# Fitting a helical minibinder to a fungal uracil-DNA glycosylase-like protein

The starting design was an arginine-rich minibinder of 74 residues, folded into three helices. Its target was a uracil-DNA glycosylase-like domain-containing protein from leotiomyceta.

Target sequence: MASPQEEKDDDVSRVDSEPRQDQPGSSSQPATFKGRLQLSNFMFKSEATPSSSTPTRKSARLNLTSSSATSNKRSKDDDSNGNGDSKTKKKRARTASGYAPPSTYAHLPLLPDAITQNLLVLFIGLNPGIQTARTGHAYAHPSNLFWKLLSSSGVTPRLCSATEDRQMPELYSLGLTNIVARPSRNGSELSKQEMDEGVEILEEKARKWRPESICVVGKSIWESVWRVRHGRPVGKAFKYGWQDDTENMGVIDGEWEGARVFVASSTSGLAATLSPAEKERIWGELGAWVKMRRAEREVEDERSAAGS

Starting design: MASRRRRRRRRSSSSRRARARRRRRYRANRRALLIRWIARIQAYMRAAEAAGHRGSPRLLDLLRLAQRILRRLR

Modelled complex:
Amino acid sequence: MASPQEEKDDDVSRVDSEPRQDQPGSSSQPATFKGRLQLSNFMFKSEATPSSSTPTRKSARLNLTSSSATSNKRSKDDDSNGNGDSKTKKKRARTASGYAPPSTYAHLPLLPDAITQNLLVLFIGLNPGIQTARTGHAYAHPSNLFWKLLSSSGVTPRLCSATEDRQMPELYSLGLTNIVARPSRNGSELSKQEMDEGVEILEEKARKWRPESICVVGKSIWESVWRVRHGRPVGKAFKYGWQDDTENMGVIDGEWEGARVFVASSTSGLAATLSPAEKERIWGELGAWVKMRRAEREVEDERSAAGS
Amino acid sequence: MASRRRRRRRRSSSSRRARARRRRRYRANRRALLIRWIARIQAYMRAAEAAGHRGSPRLLDLLRLAQRILRRLR
Repeated sequence: MASPQEEKDDDVSRVDSEPRQDQPGSSSQPATFKGRLQLSNFMFKSEATPSSSTPTRKSARLNLTSSSATSNKRSKDDDSNGNGDSKTKKKRARTASGYAPPSTYAHLPLLPDAITQNLLVLFIGLNPGIQTARTGHAYAHPSNLFWKLLSSSGVTPRLCSATEDRQMPELYSLGLTNIVARPSRNGSELSKQEMDEGVEILEEKARKWRPESICVVGKSIWESVWRVRHGRPVGKAFKYGWQDDTENMGVIDGEWEGARVFVASSTSGLAATLSPAEKERIWGELGAWVKMRRAEREVEDERSAAGS
Repeated sequence: MASRRRRRRRRSSSSRRARARRRRRYRANRRALLIRWIARIQAYMRAAEAAGHRGSPRLLDLLRLAQRILRRLR
């Protein structure tokens, strides 16, 4: 029985995978200057942002990819074109095969985990997006709603910046990791198999760090966990929110009942099936629990300190 | 606080049996999943080297973690 003293951990990063298609309900982009939070991406220039004094001019080419290039892929199973013998396949085929092999982004660094003991929530993202990989901070893309949803739901008492990701365990007892470590532009660039392969690593992290709960950030991650556990798709049994205790993660027979599991919406702006109000409701349910647990921990700590 | 329902109580043994069955099936697959995960990470490292980039130190750490877990699972 290996003793866990060597842990080290780290490793699976958390994600800011691009716009996971949860539909952009971004209705609340009063991005006014909250968007200025992007200044806190200050850090992303870690090296690359010489502040605009950027010598970019080479030729406009650089942006040709400006935008679109997105393999928007839309969703995955869309051969919307019906059966595709028509010509449409060409375009559709590219999008449908959005997978990017490992070499595509192998030059980007991996994002560190932010995990300690005593966490209230360990968040499981899909994988780092490109912006996150370049800046080194979780959920760094300006369009990602993670930090905003943590604030509006009450999981954090204020809007935090992505540059604070590694302080979340100490500040708020919140941890961050991802089911897939390699970065990509979006989730369609990952294979289903590689997501399924990450499930055991997540279970081991849960056993090692024993968070009170685990929040799975997005349905596709939960689909992988379910498929690995049950041997079949989750199907109509899927629901957002707290899962039954039979789905706790990290269970150690006779020793620990495991972390409770909460399935939240993805934080990408493309959540086609969820309105902003529905995202707020789902995340608000987690926030209510977090606030209650913080209050309970405070009372427990006072009792321990007083000896009563 | 009336939320505490008895049904929960009454189902706890059934719930424990369901968890136990699922965990047994999952344990039987854990080793295979880790072996495939390790192979995927090694393929990623080879792709990075072929593209002229050094492997990430964190990727090596992940590999070592997975190998340690694999040794414990037998």

The binder's helix 2 lay along an acidic helix of the target. There, binder Arg30 and Arg40 formed salt bridges with target Glu200 and Glu197, while Trp37 rested against Glu197 and Ile201. The early turns of helix 2 reached the target's Val228, His230 and Asp253, and the later turns met its Pro102, Ser103 and Ala106. Binder helix 3 added contacts with target Leu110 and Glu204.

Nothing was measured in a lab: every structure and every verdict here came from a computational prediction. Each mutant was compared with the reference, meaning the best design up to that point.

## The binder's N-terminus

For A2T, the model expected binding to hold. Position 2, in helix 1, made no lasting contact with the target as either alanine or threonine, so the added hydroxyl had no evident partner. The binder's placement shifted, but the starting design remained the reference.

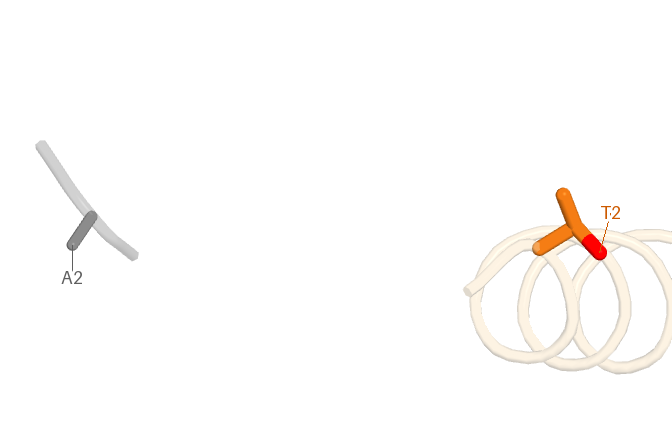
The A2T swap, with no target residue near enough to draw; in all close-ups the old side chain is gray, the new one orange and target residues blue. Each close-up shows one of several predicted models, with close polar atoms joined by dashes; the discussion ignores those that don't recur across predictions.

## Facing the target's Ile201 and His230

Predicted binding deteriorated after A66L. Ala66, in the binder's helix 3, had only grazed target Ile201, and with leucine there the model could not place the binder with confidence. A larger hydrophobic group can fill a gap, but this spot may have had too little room for one. The swap was dropped.

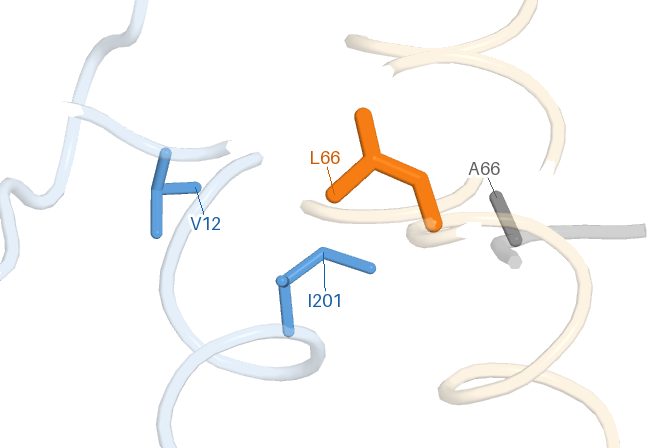
A66L laid onto the reference pose, with target Val12 and Ile201.

The R25Y mutant was also a looser binder than the reference in the prediction. Arg25, in helix 2, had just brushed target His230, and the tyrosine version found no reliable pose. The swap removed a positive charge and put a rigid ring in place of a flexible chain. Either might have mattered, but so faint a contact did not explain the loss. Arg25 stayed.

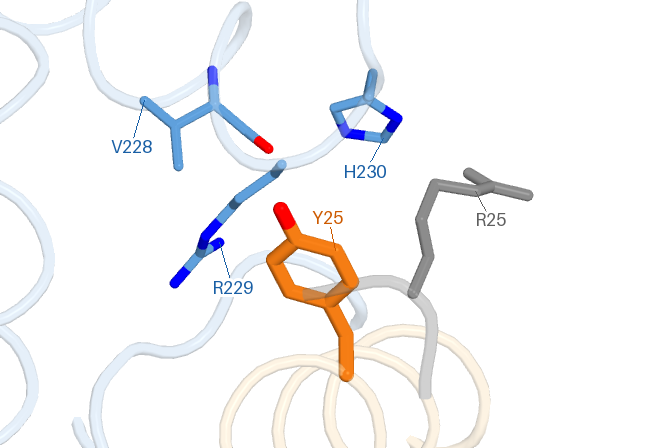
R25Y laid onto the reference pose, with target Val228, Arg229 and His230.

## The middle of helix 2

For W37Y, the model expected binding to rise sharply. The binder's tryptophan had lain against target Glu197 and Ile201. Tyrosine kept those contacts and also reached Gly198. The binder shifted, and its Arg58, in helix 3, gained a hydrogen bond to the backbone of target Leu111.

Glycine has no side chain, so it leaves a shallow hollow on a helix surface. Tyrosine's smaller ring plausibly settled into that hollow better than tryptophan's fused rings could, letting the rest of the binder reseat. This mutant became the reference.

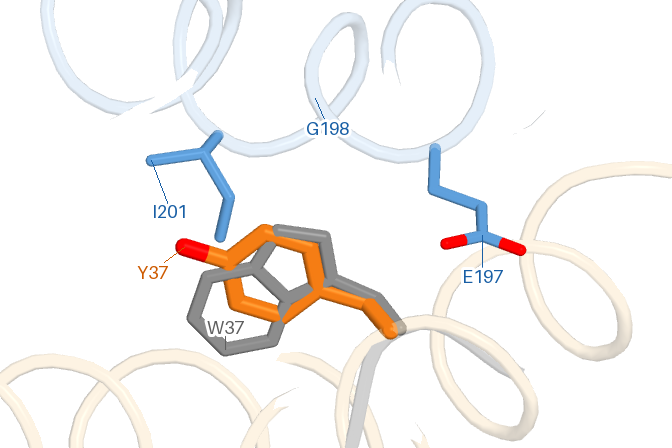
W37Y, with target Glu197, Gly198 and Ile201.

Predicted binding improved greatly after N29R. Asn29, two turns earlier on helix 2, had scarcely reached target Val228. The longer arginine hydrogen-bonded to the backbone of Val228 and Arg229 and lay against Gly231. Those target residues sit where a helix ends, a place where backbone carbonyls often lack partners, and arginine's positive tip is well suited to capping them.

The binder moved again. Its Tyr26 picked up target Arg229, Leu33 met Asp196, and Arg36 met Gln193. In exchange, binder Arg23 lost its salt bridge with Asp253, and Tyr26 its hydrogen bond to Glu200. The new contacts apparently more than paid for those losses. The reference now carried both W37Y and N29R.

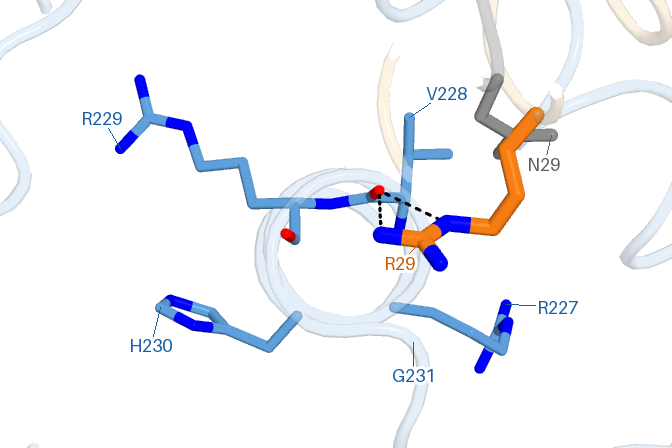
N29R, with the target stretch from Arg227 to Gly231.

## Along helix 2, between the target's His107 and Gln193

The A51I mutant was modelled as a far looser binder than the reference. Ala51, at the end of helix 2, had sat against target His107, and with isoleucine no dependable pose emerged. Isoleucine branches right beside the backbone and is less comfortable in a helix than alanine. It probably crowded a close fit, and it was not kept.

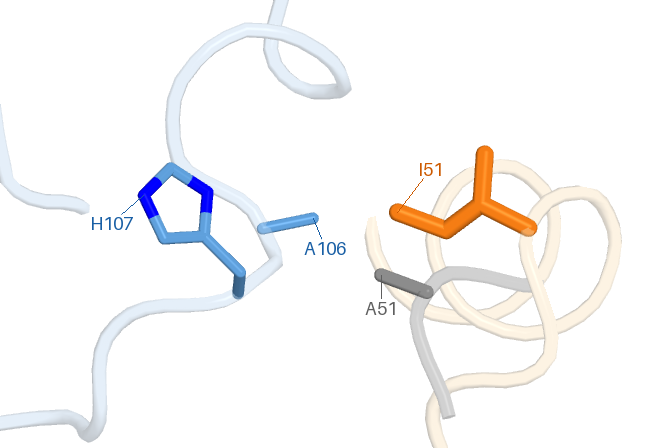
A51I laid onto the reference pose, with target Ala106 and His107.

For R36K, the model expected little change in binding. The binder's Arg36 had hydrogen-bonded to target Gln193 and leaned on both Gln193 and Glu197. Lysine kept only the contact with Glu197. This suggested that the Gln193 interaction was dispensable, at least while a long, positive side chain remained beside the acidic helix. The reference kept its arginine.

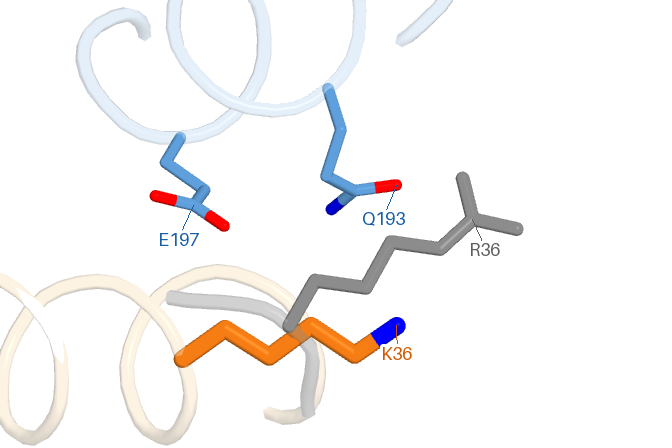
R36K, with target Gln193 and Glu197.

## Helix 3 and the loop leading into it

Predicted binding weakened after L62Q. Leu62, in the binder's helix 3, had made only glancing contact with target Ala181. Glutamine lightly touched both Ala181 and Leu110, and the pose shifted. Such slight contacts said little about the cause. A polar amide may have been unwelcome among these nonpolar neighbors, or leucine may have helped hold the binder's own helices together. Leucine was retained.

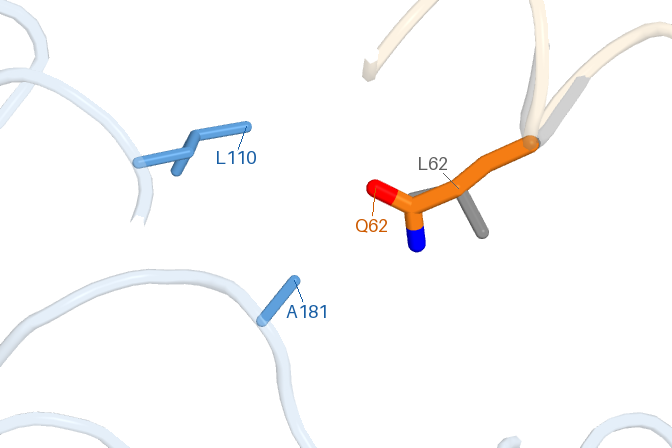
L62Q, with target Leu110 and Ala181.

The H53S mutant was computed to bind about as tightly as the reference. His53, in the binder's loop between helices 2 and 3, had rested on target His107 and hydrogen-bonded to its backbone. Serine gave up that packing and bonded to the backbone of Ala106 instead. One backbone partner seemed able to stand in for another, with no need for the ring. The reference was unchanged.

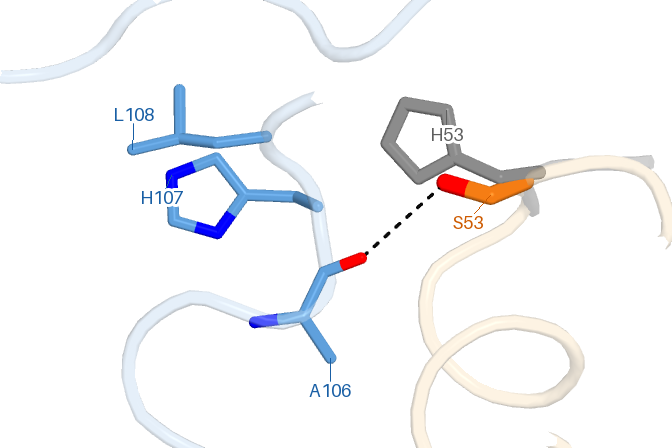
H53S, with target Ala106, His107 and Leu108.

## Helix 1, the loop and the start of helix 2

For A2T, now made on the reference carrying Tyr37 and Arg29, the model again expected binding to hold. Neither residue at position 2 engaged the target steadily. The pose shifted and binder Arg72 was no longer close to target Arg207, but separating those like charges brought no clear benefit. The swap was left out.

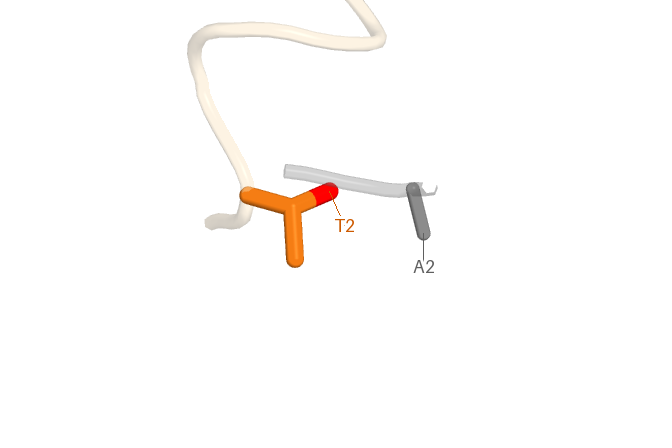
A2T on the later reference, with no target residue near enough to draw.

Predicted binding remained comparable after G55N. This loop position had no persistent target contact before or after, and asparagine can adopt many of the turn shapes that glycine allows. Elsewhere, binder Arg36 gained a salt bridge with target Glu197, to no apparent advantage. Gly55 stayed.

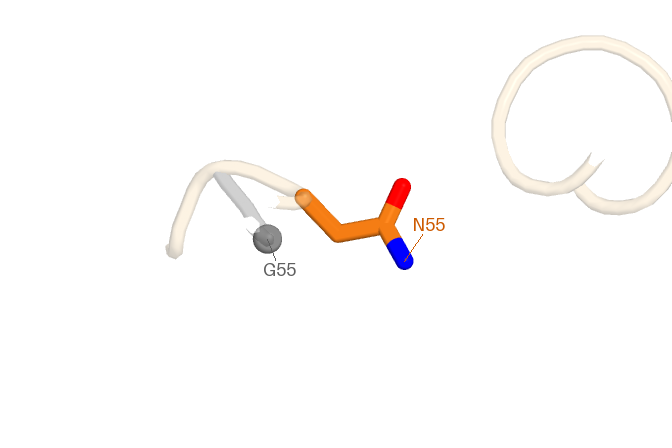
G55N, with no target residue close enough to show.

The R22K mutant was about as tight a binder as the reference in the model. Arg22, early in helix 2, had touched target His230 in the starting design but no longer held any steady contact. Lysine made none either and preserved the charge, so little was likely at stake. It was not adopted.

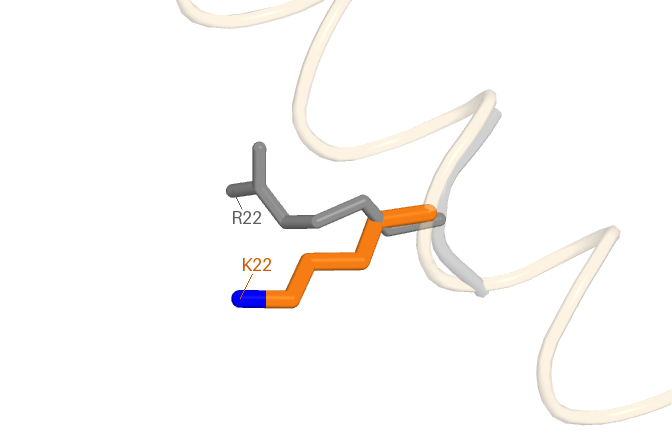
R22K, with no target residue within drawing range.

For R5Q, the model expected binding to stay level. Neither arginine nor glutamine at this helix 1 position kept in touch with the target. The pose shifted, but one charge away from the interface seemed expendable. The reference stood.

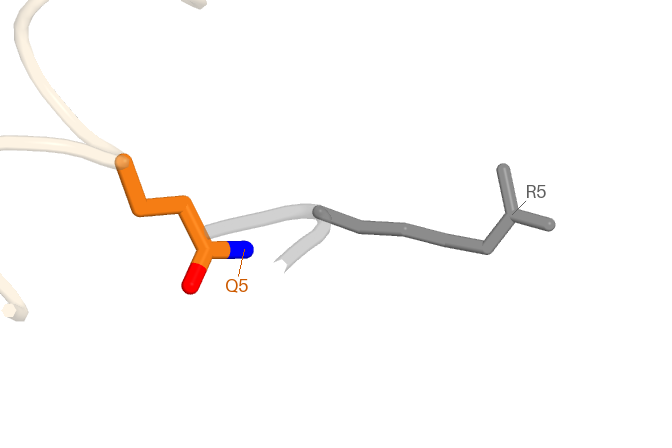
R5Q, with no target residue near enough to draw.

Predicted binding was much the same after S3A. Alanine favors helices more than serine does, but neither made a stable target contact from this spot in helix 1. This swap was not carried forward.

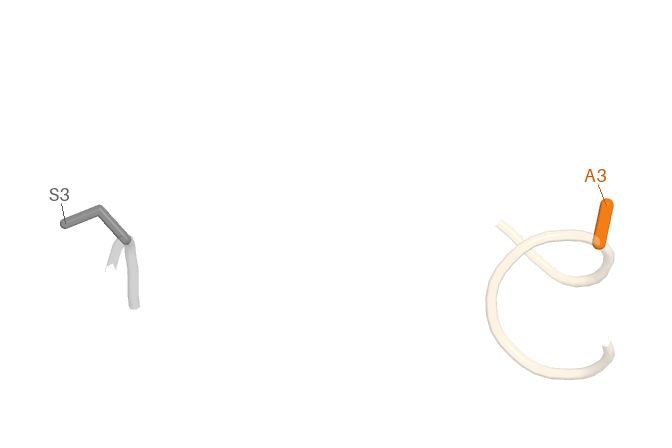
S3A, with no target residue close enough to show.

## What this target wants from a binder

The best design was the starting sequence with W37Y and N29R. It was predicted to bind far better than the start, with a confidently modelled interface.

Final design: MASRRRRRRRRSSSSRRARARRRRRYRARRRALLIRYIARIQAYMRAAEAAGHRGSPRLLDLLRLAQRILRRLR

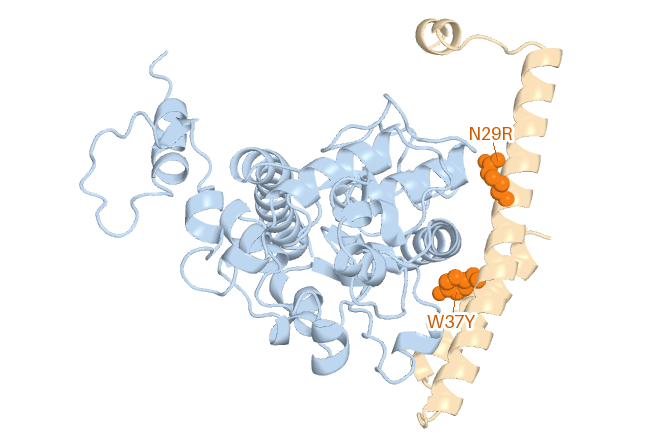
The final complex, with the target in pale blue, the binder in pale orange and the changed side chains, Arg29 and Tyr37, as orange spheres.

The predictions favored a helix laid along the target's acidic helix and anchored at binder positions 37 and 29. Position 37 did better with tyrosine than tryptophan over target Glu197, Gly198 and Ile201. Position 29 did better with arginine, which was long enough to hydrogen-bond to the backbone of target Val228 and Arg229.

Around these anchors, binder Arg30, Arg40, Arg58 and Arg72 paired with target Glu200, Glu194 and Glu197, Asp113, and Glu204, respectively. The binder's Tyr26, Leu33, Leu34, Tyr44, Leu59, Leu65 and Ile69 supplied packing, with Tyr44 and Leu59 meeting target Leu110. None of these positions was swapped, so their individual worth remained unknown.

The predictions argued against bulkier replacements for the binder's Ala66 and especially Ala51, against glutamine in place of Leu62, and against tyrosine in place of Arg25. They tolerated lysine at 36, serine at 53 and the modest changes tried at 2, 3, 5, 22 and 55, but found no clear gain in any of them.